# Mutating a nanobody against Arabidopsis AIG2-like protein D

Target, AIG2-like protein D from Arabidopsis thaliana: MSGTVTMHSVFVYGSLMADDVVRLLLNRIPQTASATLPDFHRFSIKGRVYPAIIPAKSDKVSGKVLFGITDDELNVLDEFEDVEYERENVQVLLTDSSDEKLQTKTYVWAKKDDPDLYGTWDFEEWKQLHMEGFLKMTKEFAEELNLPKSEI

Starting binder, a 124-residue nanobody: EVQVVESGGGLVQPGGSLRLSCAASGFSLSSTLSIIAWYRQAPGNQHERVAIIMGNGSTDYRDSVKGRFTISRDNAKNTGYLQMNSLKSEDTAVYYCATVDLSLSTNGDEEWYWGQGTQVTVSS

A model of the two together, with the target as the first chain:
Amino acid sequence: MSGTVTMHSVFVYGSLMADDVVRLLLNRIPQTASATLPDFHRFSIKGRVYPAIIPAKSDKVSGKVLFGITDDELNVLDEFEDVEYERENVQVLLTDSSDEKLQTKTYVWAKKDDPDLYGTWDFEEWKQLHMEGFLKMTKEFAEELNLPKSEI
Amino acid sequence: EVQVVESGGGLVQPGGSLRLSCAASGFSLSSTLSIIAWYRQAPGNQHERVAIIMGNGSTDYRDSVKGRFTISRDNAKNTGYLQMNSLKSEDTAVYYCATVDLSLSTNGDEEWYWGQGTQVTVSS
């Protein structure tokens, strides 16, 4: 295959930081890099185990960038995030590359004034208390999509 | 015009070695956000990633090639390399080089450039 192929960078900050979740959705683990997203806050959501981010000056969100995401894979991620999130373009700092700047896509909570957002979401707490149940839900989601298993 | 050209393929016996080269032209691979990746495709199979090296030197390998293959880059020559040792029949494929400079991406769009491939055949 010769020529040019467009792929996507996606910054993730919640359940998609877990390799097992990504593997269920994409049938592979993409190349990643650690990153921070400045001027956002990562909230807990009442009634949900997963987080939301909203702009918040002088705050930051730790996460990672998934590189080389295909159009089909981006569609899977869009379906997984559903209408609760909007995909937006942001700039992150790659923490393993001396905070080098990278423009990337991410998923921002759609309802900006949502009263259900509270506190600060914690990834280690989520892994301990919620990851196993979340993986079961994710597996059922992936099976209903009937996604092909072809990958680059 | 941006071009990526692979070379160094050939016929080799099991246990042998080959060194593939990936020459890029039309843009510089000097950015720490540049990536060189090797993919391969055997007939009837999908493309699979073999090895990847970022501009900061970090690498990753497919499990089946770890310890046998080494990816490297020479930014002054705008070239990437894949040293393949202890070759096995299952390594037979067309090998493709793919490159991107993420510092040039906009809106999270990665523009990857692919070569036409170089054939590697491992046969007794």

The site is mostly strands. The binder's CDR3 and the framework after it pair backbone to backbone with the target's N-terminal strand: binder Gly108, Glu110, Trp112 and Trp114 meet target Ser9, Met7, Val5 and Gly3, respectively. CDR1 touches target Leu94 and Glu100, and CDR2 rests against target Gln31. Numbering is sequential along each chain and follows no antibody scheme.

All structures and binding effects here are computed predictions, not measurements. Each candidate is made from, and compared with, the best design so far, called the parent.

## Candidate 1

Is the binder predicted to bind better with threonine in place of Asn107?

Result: No, worse. In CDR3, Asn107 hydrogen-bonds to target Asn89 and packs against it. Threonine only grazes that residue, probably because its polar group has less reach. New backbone bonds elsewhere do not appear to compensate, and the parent stays.

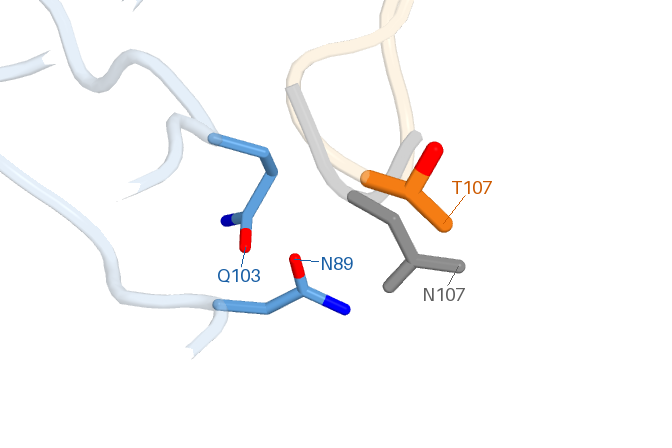
Threonine (orange) in place of binder Asn107 (gray), with target Asn89 and Gln103 (blue). The close-ups each come from a single predicted structure, whose polar contacts are dashed; some don't hold up in repeat predictions, and the text doesn't count them.

## Candidate 2

What does leucine in place of Trp112 do to binding?

Result: It weakens predicted binding. Leucine keeps this CDR3 position's backbone pairing with target Val5 and packs against Val5 and Met7, while contacts shift elsewhere. It may fill the space beside target Met7 less well than tryptophan's broad ring. Trp112 stays.

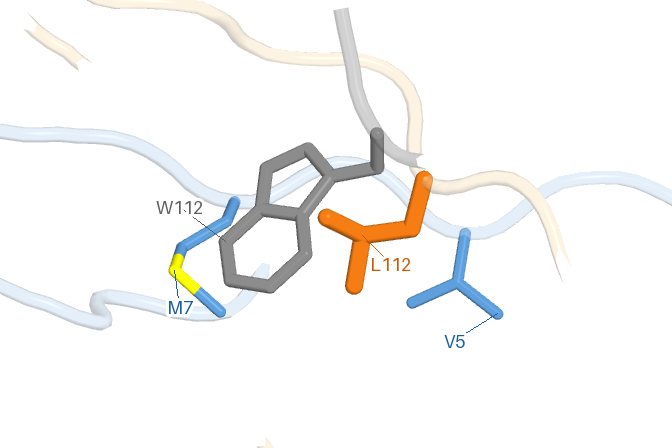
Leucine in place of binder Trp112, with target Val5 and Met7 and the parent overlaid on the new pose.

## Candidate 3

Do arginine in place of Ser31, tryptophan in place of Ile35 and arginine in place of Met54 hurt or help binding?

Result: They hurt, by prediction. In CDR1, position 31 still makes no lasting contact, while Trp35 gains packing against target Gln31 and Phe67. In CDR2, Arg54 hydrogen-bonds to target Gln31. These gains do not explain the decline, though binder Glu110 loses a hydrogen bond to target Ser9, which may contribute. The parent stays.

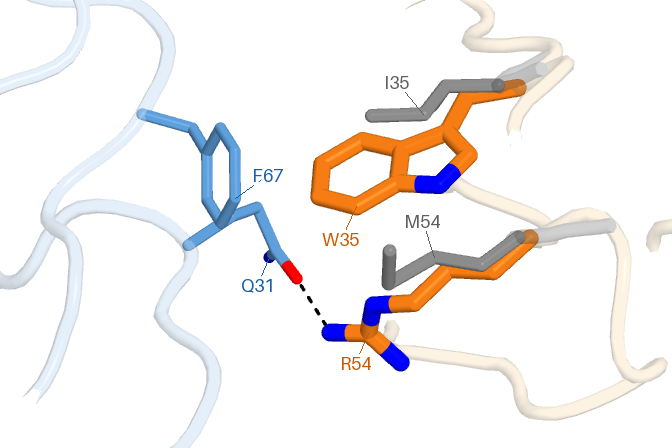
Arginine in place of binder Met54 and tryptophan in place of Ile35, with target Gln31 and Phe67.

## Candidate 4

In which direction do arginine in place of Met54, asparagine in place of Ser105 and valine in place of Thr106 shift affinity?

Result: Upward; predicted affinity rises. The old side chains only brush the target. Arg54 in CDR2 now hydrogen-bonds to target Gln31 and the backbone of target Thr32. Asn105 in CDR3 bonds to target Ser9 and the Gln103 backbone, while Val106 makes no lasting contact. Polar groups that reach their partners plausibly help, though no single mutation can be credited. All three are carried forward.

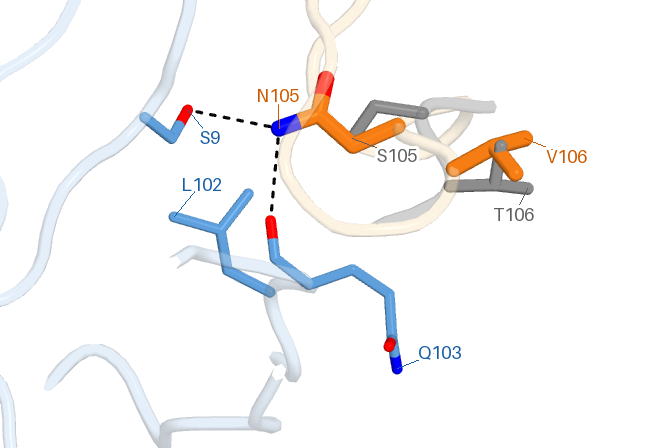
Asparagine in place of binder Ser105 and valine in place of Thr106, with target Ser9, Leu102 and Gln103.

## Candidate 5

With tryptophan in place of Ile35, alanine in place of Thr59 and valine in place of Glu111, is affinity enhanced over the parent?

Result: Yes, modelled affinity is slightly enhanced. Trp35 in CDR1 lies against target Gln31 and Phe67, where isoleucine has no stable contact. Ala59 in CDR2 stays off the interface, and Val111 in CDR3 packs against target Thr4 as glutamate does. The added aromatic surface is a possible cause, but it is not tested alone. This becomes the parent.

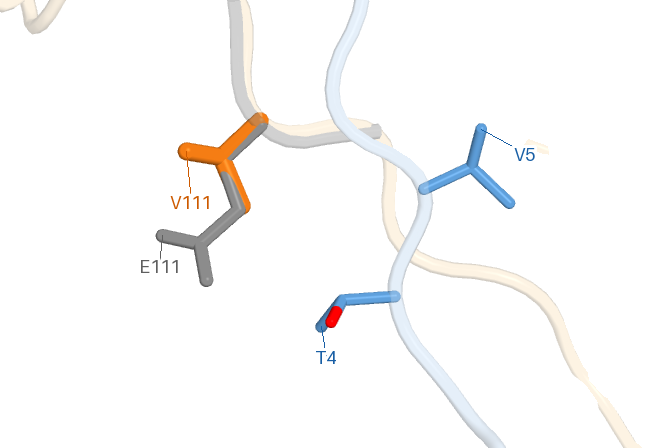
Valine in place of binder Glu111, with target Thr4 and Val5.

## Candidate 6

Do leucine in place of Asn105, histidine in place of Asp109 and phenylalanine in place of Glu110 impair binding?

Result: Yes, predicted binding is severely impaired. In the parent's CDR3, Asn105 bonds to target Ser9 and Gln103, Asp109 forms a salt bridge with target Lys105, and Glu110 bonds to target Ser9 and Gly68. The candidate cannot be placed reliably on the target, so blaming the loss of this polar network is an inference. It is dropped.

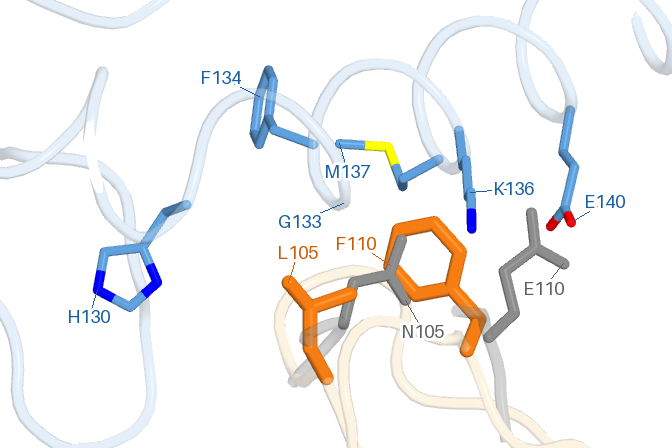
Phenylalanine in place of binder Glu110 and leucine in place of Asn105, with target His130, Phe134 and Met137 and the parent overlaid on the new pose.

## Candidate 7

Is the binder expected to bind better with arginine in place of its Thr32?

Result: No, about the same. This CDR1 position trades a hydrogen bond with target Glu100 for a salt bridge. Other changes may offset any benefit: binder Leu33 leaves target Leu94, and binder Asp60 loses its bond to target Gln31. Threonine stays.

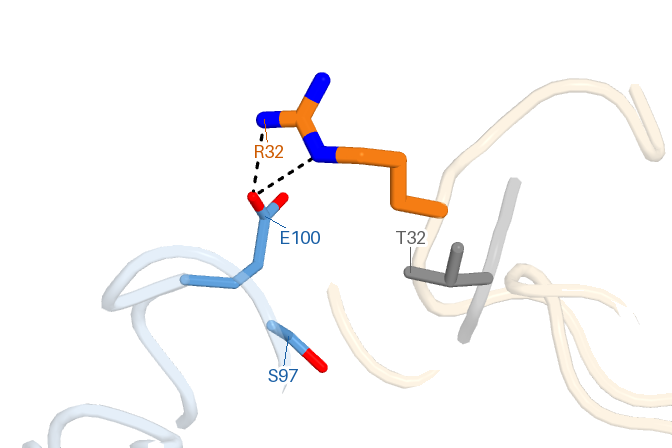
Arginine in place of binder Thr32, with target Ser97 and Glu100.

## Candidate 8

What does methionine in place of Glu110 do to binding?

Result: It greatly weakens computed binding. Methionine keeps the backbone pairing with target Met7 and packs against target Ser9, Phe67 and Leu102. Gone are glutamate's hydrogen bonds to the target's Ser9 side chain and its Ser9 and Gly68 backbone. As a lone mutation, this suggests that the pocket needs a good hydrogen-bond acceptor and that packing is no substitute. Glu110 stays.

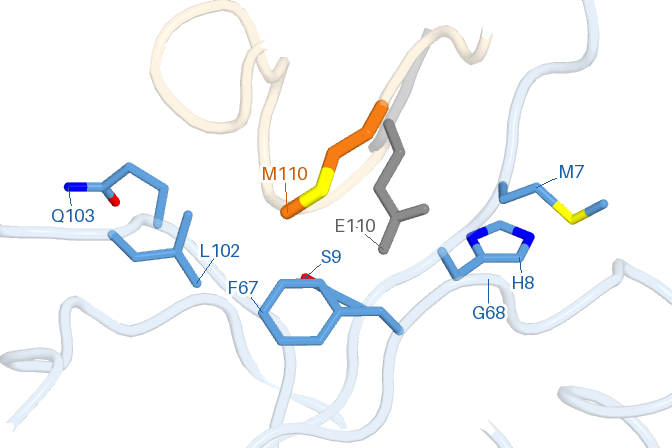
Methionine in place of binder Glu110, with target Met7, Ser9, Phe67, Gly68 and Leu102.

## Candidate 9

Do serine in place of Asp60, valine in place of Asp109 and histidine in place of Glu110 hurt or help binding?

Result: They hurt predicted binding badly. Ser60 in CDR2 loses the hydrogen bond to target Gln31, and Val109 loses the salt bridge to target Lys105. His110 still bonds to the target's Ser9 side chain but misses the Ser9 and Gly68 backbone. Any of these losses could matter. The parent stays.

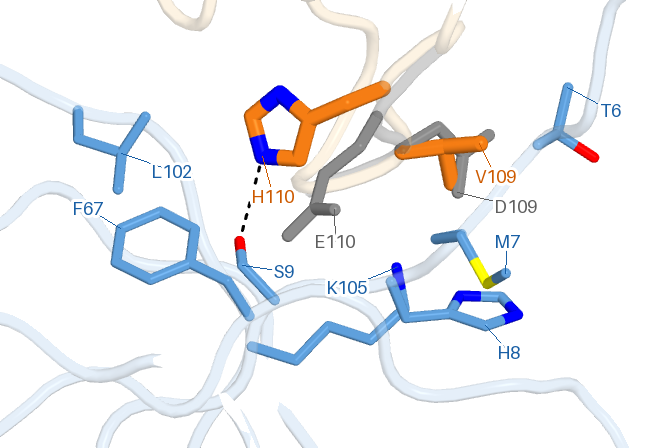
Histidine in place of binder Glu110 and valine in place of Asp109, with target Thr6, Met7, Ser9 and Lys105.

## Candidate 10

In which direction does asparagine in place of Asp60 shift affinity?

Result: Upward; affinity is expected to rise. Both side chains hydrogen-bond from CDR2 to target Gln31, so the contacts do not explain the gain. One possibility is that a neutral amide sheds its water more cheaply than a charged carboxylate. Asn60 is carried forward.

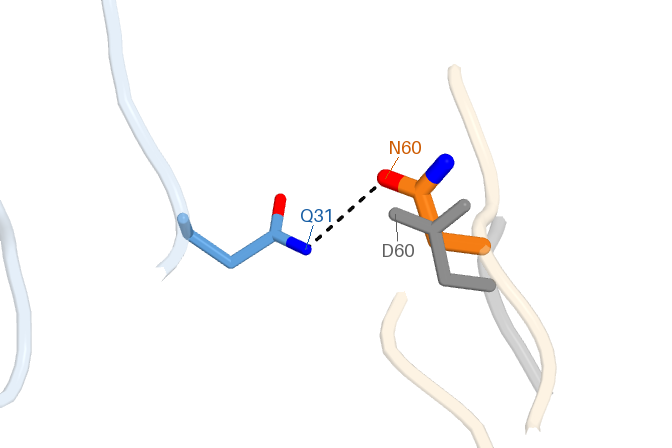
Asparagine in place of binder Asp60, with target Gln31.

## Candidate 11

With arginine in place of Ser31, threonine in place of Ser34 and asparagine in place of Ser58, is affinity enhanced over the parent?

Result: No, predicted affinity is comparable. These CDR1 and CDR2 positions make no lasting target contact before or after, which probably explains their tolerance. None of the mutations is kept.

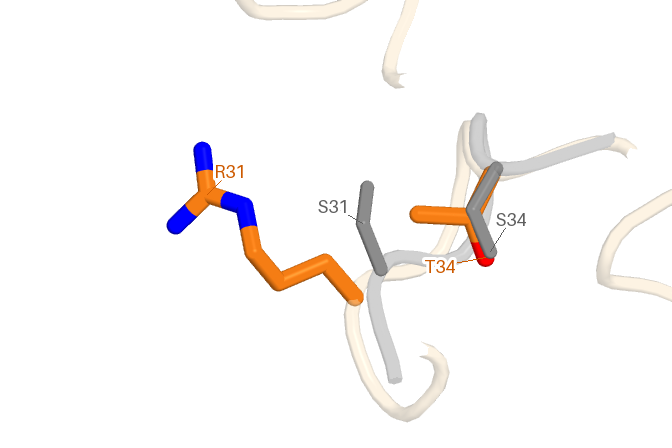
Arginine in place of binder Ser31 and threonine in place of Ser34, with no target residue near enough to draw.

## Candidate 12

Do phenylalanine in place of Arg54, serine in place of Asn105 and aspartate in place of Asn107 impair binding?

Result: Yes, modelled binding is impaired. Phe54 packs against target Gln31 but cannot supply arginine's hydrogen bonds. Ser105 gives up the bonds to target Ser9 and Gln103, and Asp107 touches target Asn89 without bonding to it. Fewer side-chain hydrogen bonds across CDR2 and CDR3 are the likely cost. The parent stays.

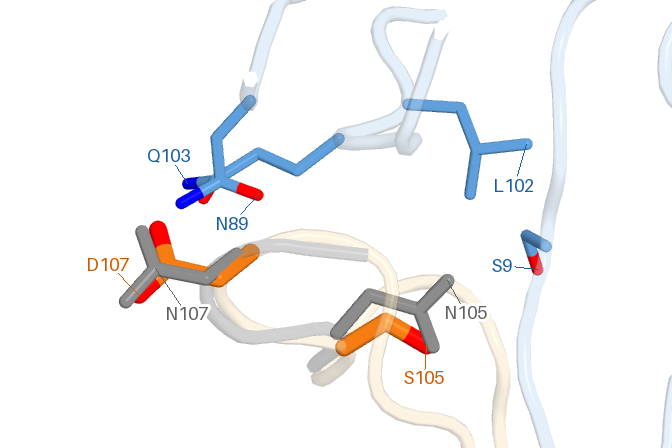
Aspartate in place of binder Asn107 and serine in place of Asn105, with target Ser9, Asn89, Leu102 and Gln103.

## Candidate 13

Is the binder predicted to bind better with isoleucine in place of Trp35, tyrosine in place of Glu110 and leucine in place of Tyr113?

Result: No, far worse. The mutations remove the ring lying against target Gln31 and Phe67, the carboxylate bonding to target Ser9 and Gly68, and the ring on target Thr4. No dependable pose emerges, so the new contacts are unknown, but candidate 8 makes the loss of Glu110 a reasonable suspect. The parent stays.

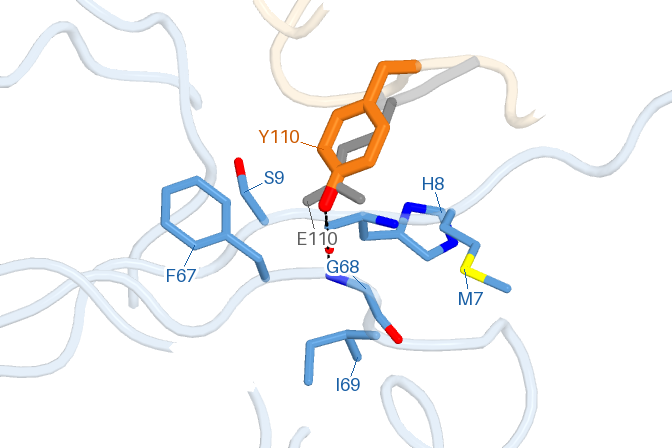
Tyrosine in place of binder Glu110, with target Met7, His8, Ser9, Phe67 and Gly68.

## Candidate 14

What do histidine in place of Gly108, methionine in place of Glu110 and asparagine in place of Tyr113 do to binding?

Result: They sharply weaken predicted binding. Where this candidate sits on the target is uncertain. Met110 is already costly alone, so little can be concluded about Gly108, which pairs with the target's Ser9 backbone, or Tyr113, which rests on target Thr4. All three CDR3 mutations are dropped.

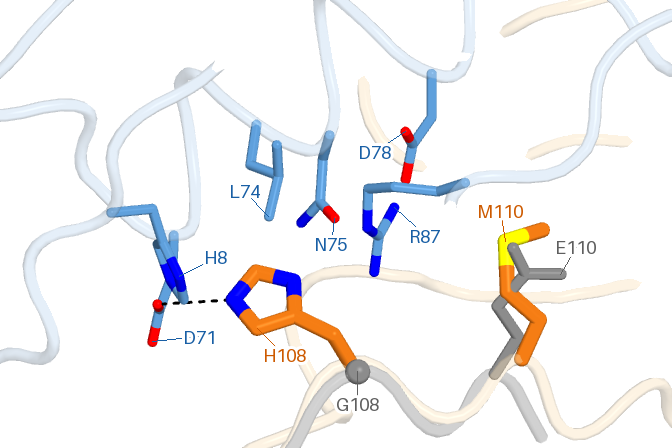
Histidine in place of binder Gly108 and methionine in place of Glu110, with target His8, Asp71, Leu74 and Arg87 and the parent overlaid on the new pose.

## Candidate 15

Do tyrosine in place of Asn107, serine in place of Asp109 and threonine in place of Glu110 hurt or help binding?

Result: They hurt computed binding greatly. Tyr107 loses the hydrogen bond to target Asn89, and Ser109 exchanges a salt bridge for hydrogen bonds to target His8 and Lys105. Thr110 keeps only the backbone pairing with target Met7; though polar, it seems too short to reach glutamate's partners. The parent stays.

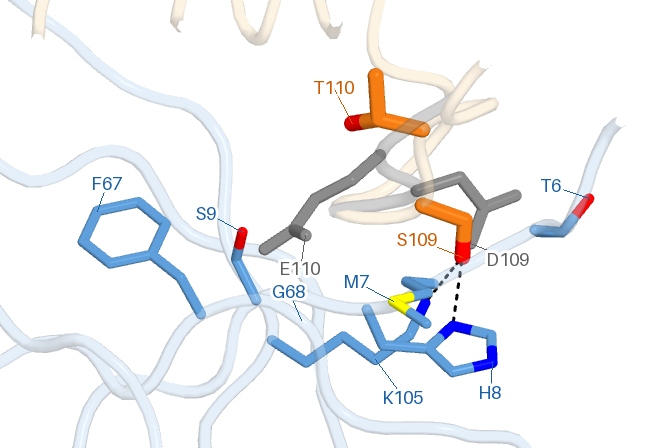
Threonine in place of binder Glu110 and serine in place of Asp109, with target Met7, His8, Ser9 and Lys105.

## Candidate 16

In which direction does tyrosine in place of Trp112 shift affinity?

Result: Downward; predicted affinity drops. Like leucine, tyrosine keeps the backbone pairing with target Val5 and packs against Val5 and Met7, so no lost contact explains the drop. Tryptophan's size or shape may matter more than simply being aromatic or hydrophobic. Trp112 stays.

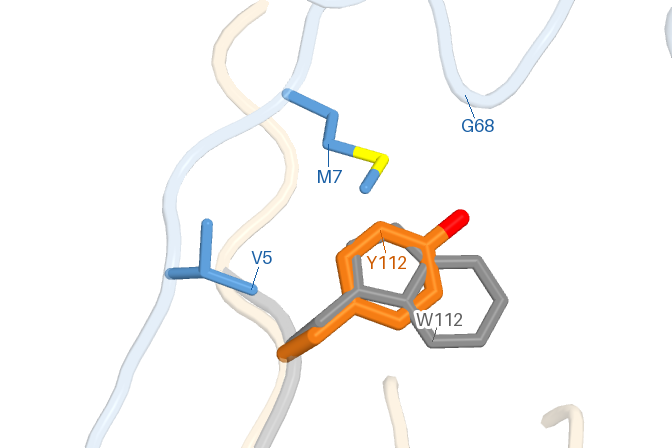
Tyrosine in place of binder Trp112, with target Val5, Met7 and Gly68.

## Candidate 17

With methionine in place of Arg54, aspartate in place of Asn107 and tyrosine in place of Trp112, is affinity enhanced over the parent?

Result: No, modelled affinity is diminished. Met54 loses the hydrogen bonds to target Gln31 and Thr32, Asp107 loses the one to target Asn89, and binder Asn60 no longer bonds to Gln31. Tyr112 still touches target Met7 but is unfavorable alone, so the blame cannot be apportioned. The parent stays.

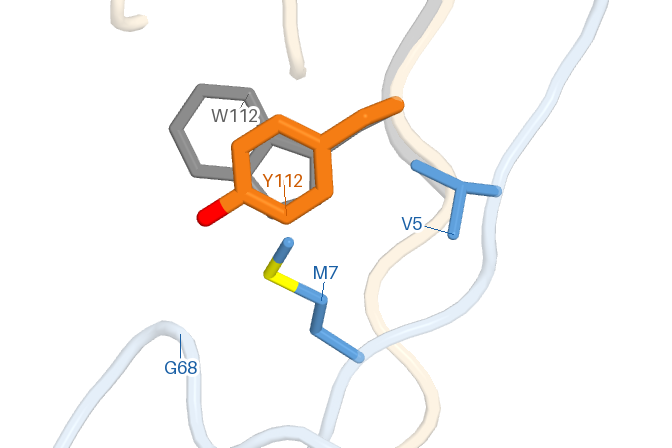
Tyrosine in place of binder Trp112 in this candidate, with target Val5, Met7 and Gly68.

## Candidate 18

Does glycine in place of Ser58 impair binding?

Result: No; predicted binding is left intact. Neither residue at this CDR2 position engages the target. Binder Asn107 loses its hydrogen bond to target Asn89 without evident cost, suggesting that this bond alone is not decisive. Ser58 stays.

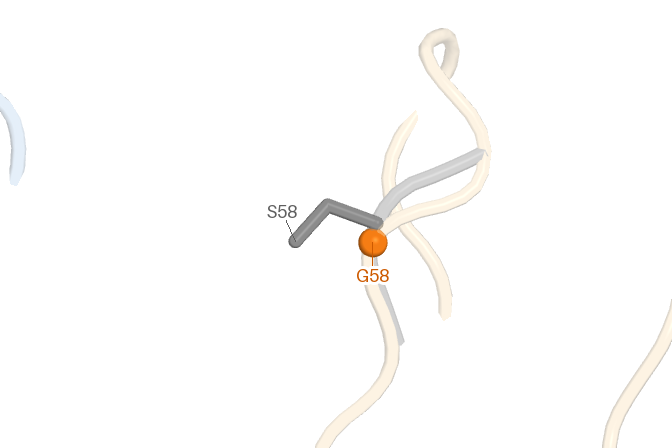
Glycine in place of binder Ser58, with no target residue near enough to draw.

## The final design and what the target favors

The best design is candidate 10, which carries Trp35, Arg54, Ala59, Asn60, Asn105, Val106 and Val111. It is predicted to bind far better than the starting binder, and its interface is modelled with confidence.

Final sequence: EVQVVESGGGLVQPGGSLRLSCAASGFSLSSTLSWIAWYRQAPGNQHERVAIIRGNGSANYRDSVKGRFTISRDNAKNTGYLQMNSLKSEDTAVYYCATVDLSLNVNGDEVWYWGQGTQVTVSS

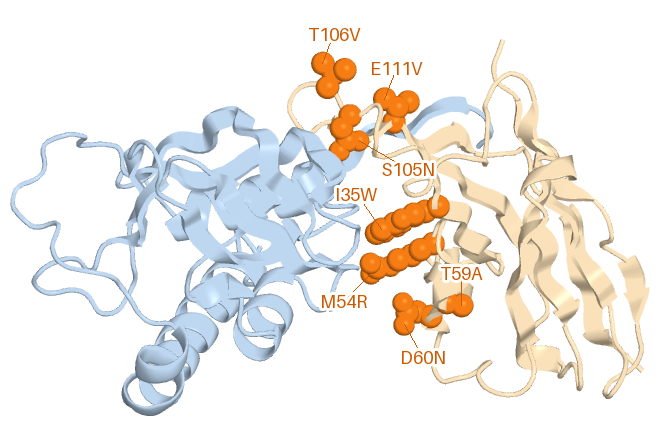
The final complex, with the target pale blue, the binder pale orange and side chains that differ from the start as orange spheres.

The predictions favor a binder that pairs its backbone with the target's N-terminal strand and keeps Glu110, whose carboxylate bonds to target Ser9 and Gly68. Every candidate lacking this glutamate fares far worse, although only methionine is tested alone. Binder position 112, against target Met7, prefers tryptophan to leucine or tyrosine, and position 107, against target Asn89, prefers asparagine to threonine. Binder Asp109 complements target Lys105, but it changes only alongside Glu110, so its own worth is unknown.

Around this core, the predictions favor side chains that reach polar partners. Binder Asn60 outperforms aspartate beside target Gln31. Binder Arg54 and Asn105 add hydrogen bonds, and Trp35 adds packing on target Gln31 and Phe67. Support for these three comes only from combinations, and context matters: Trp35 and Arg54 also appear together in candidate 3, which fares worse than its parent.

The modelled interface gains little from changes at binder positions 31, 34 and 58, or from a salt bridge at position 32. The changes it argues against are replacing Glu110, shrinking Trp112, and trading hydrogen-bonding side chains for ones that only pack or fall short.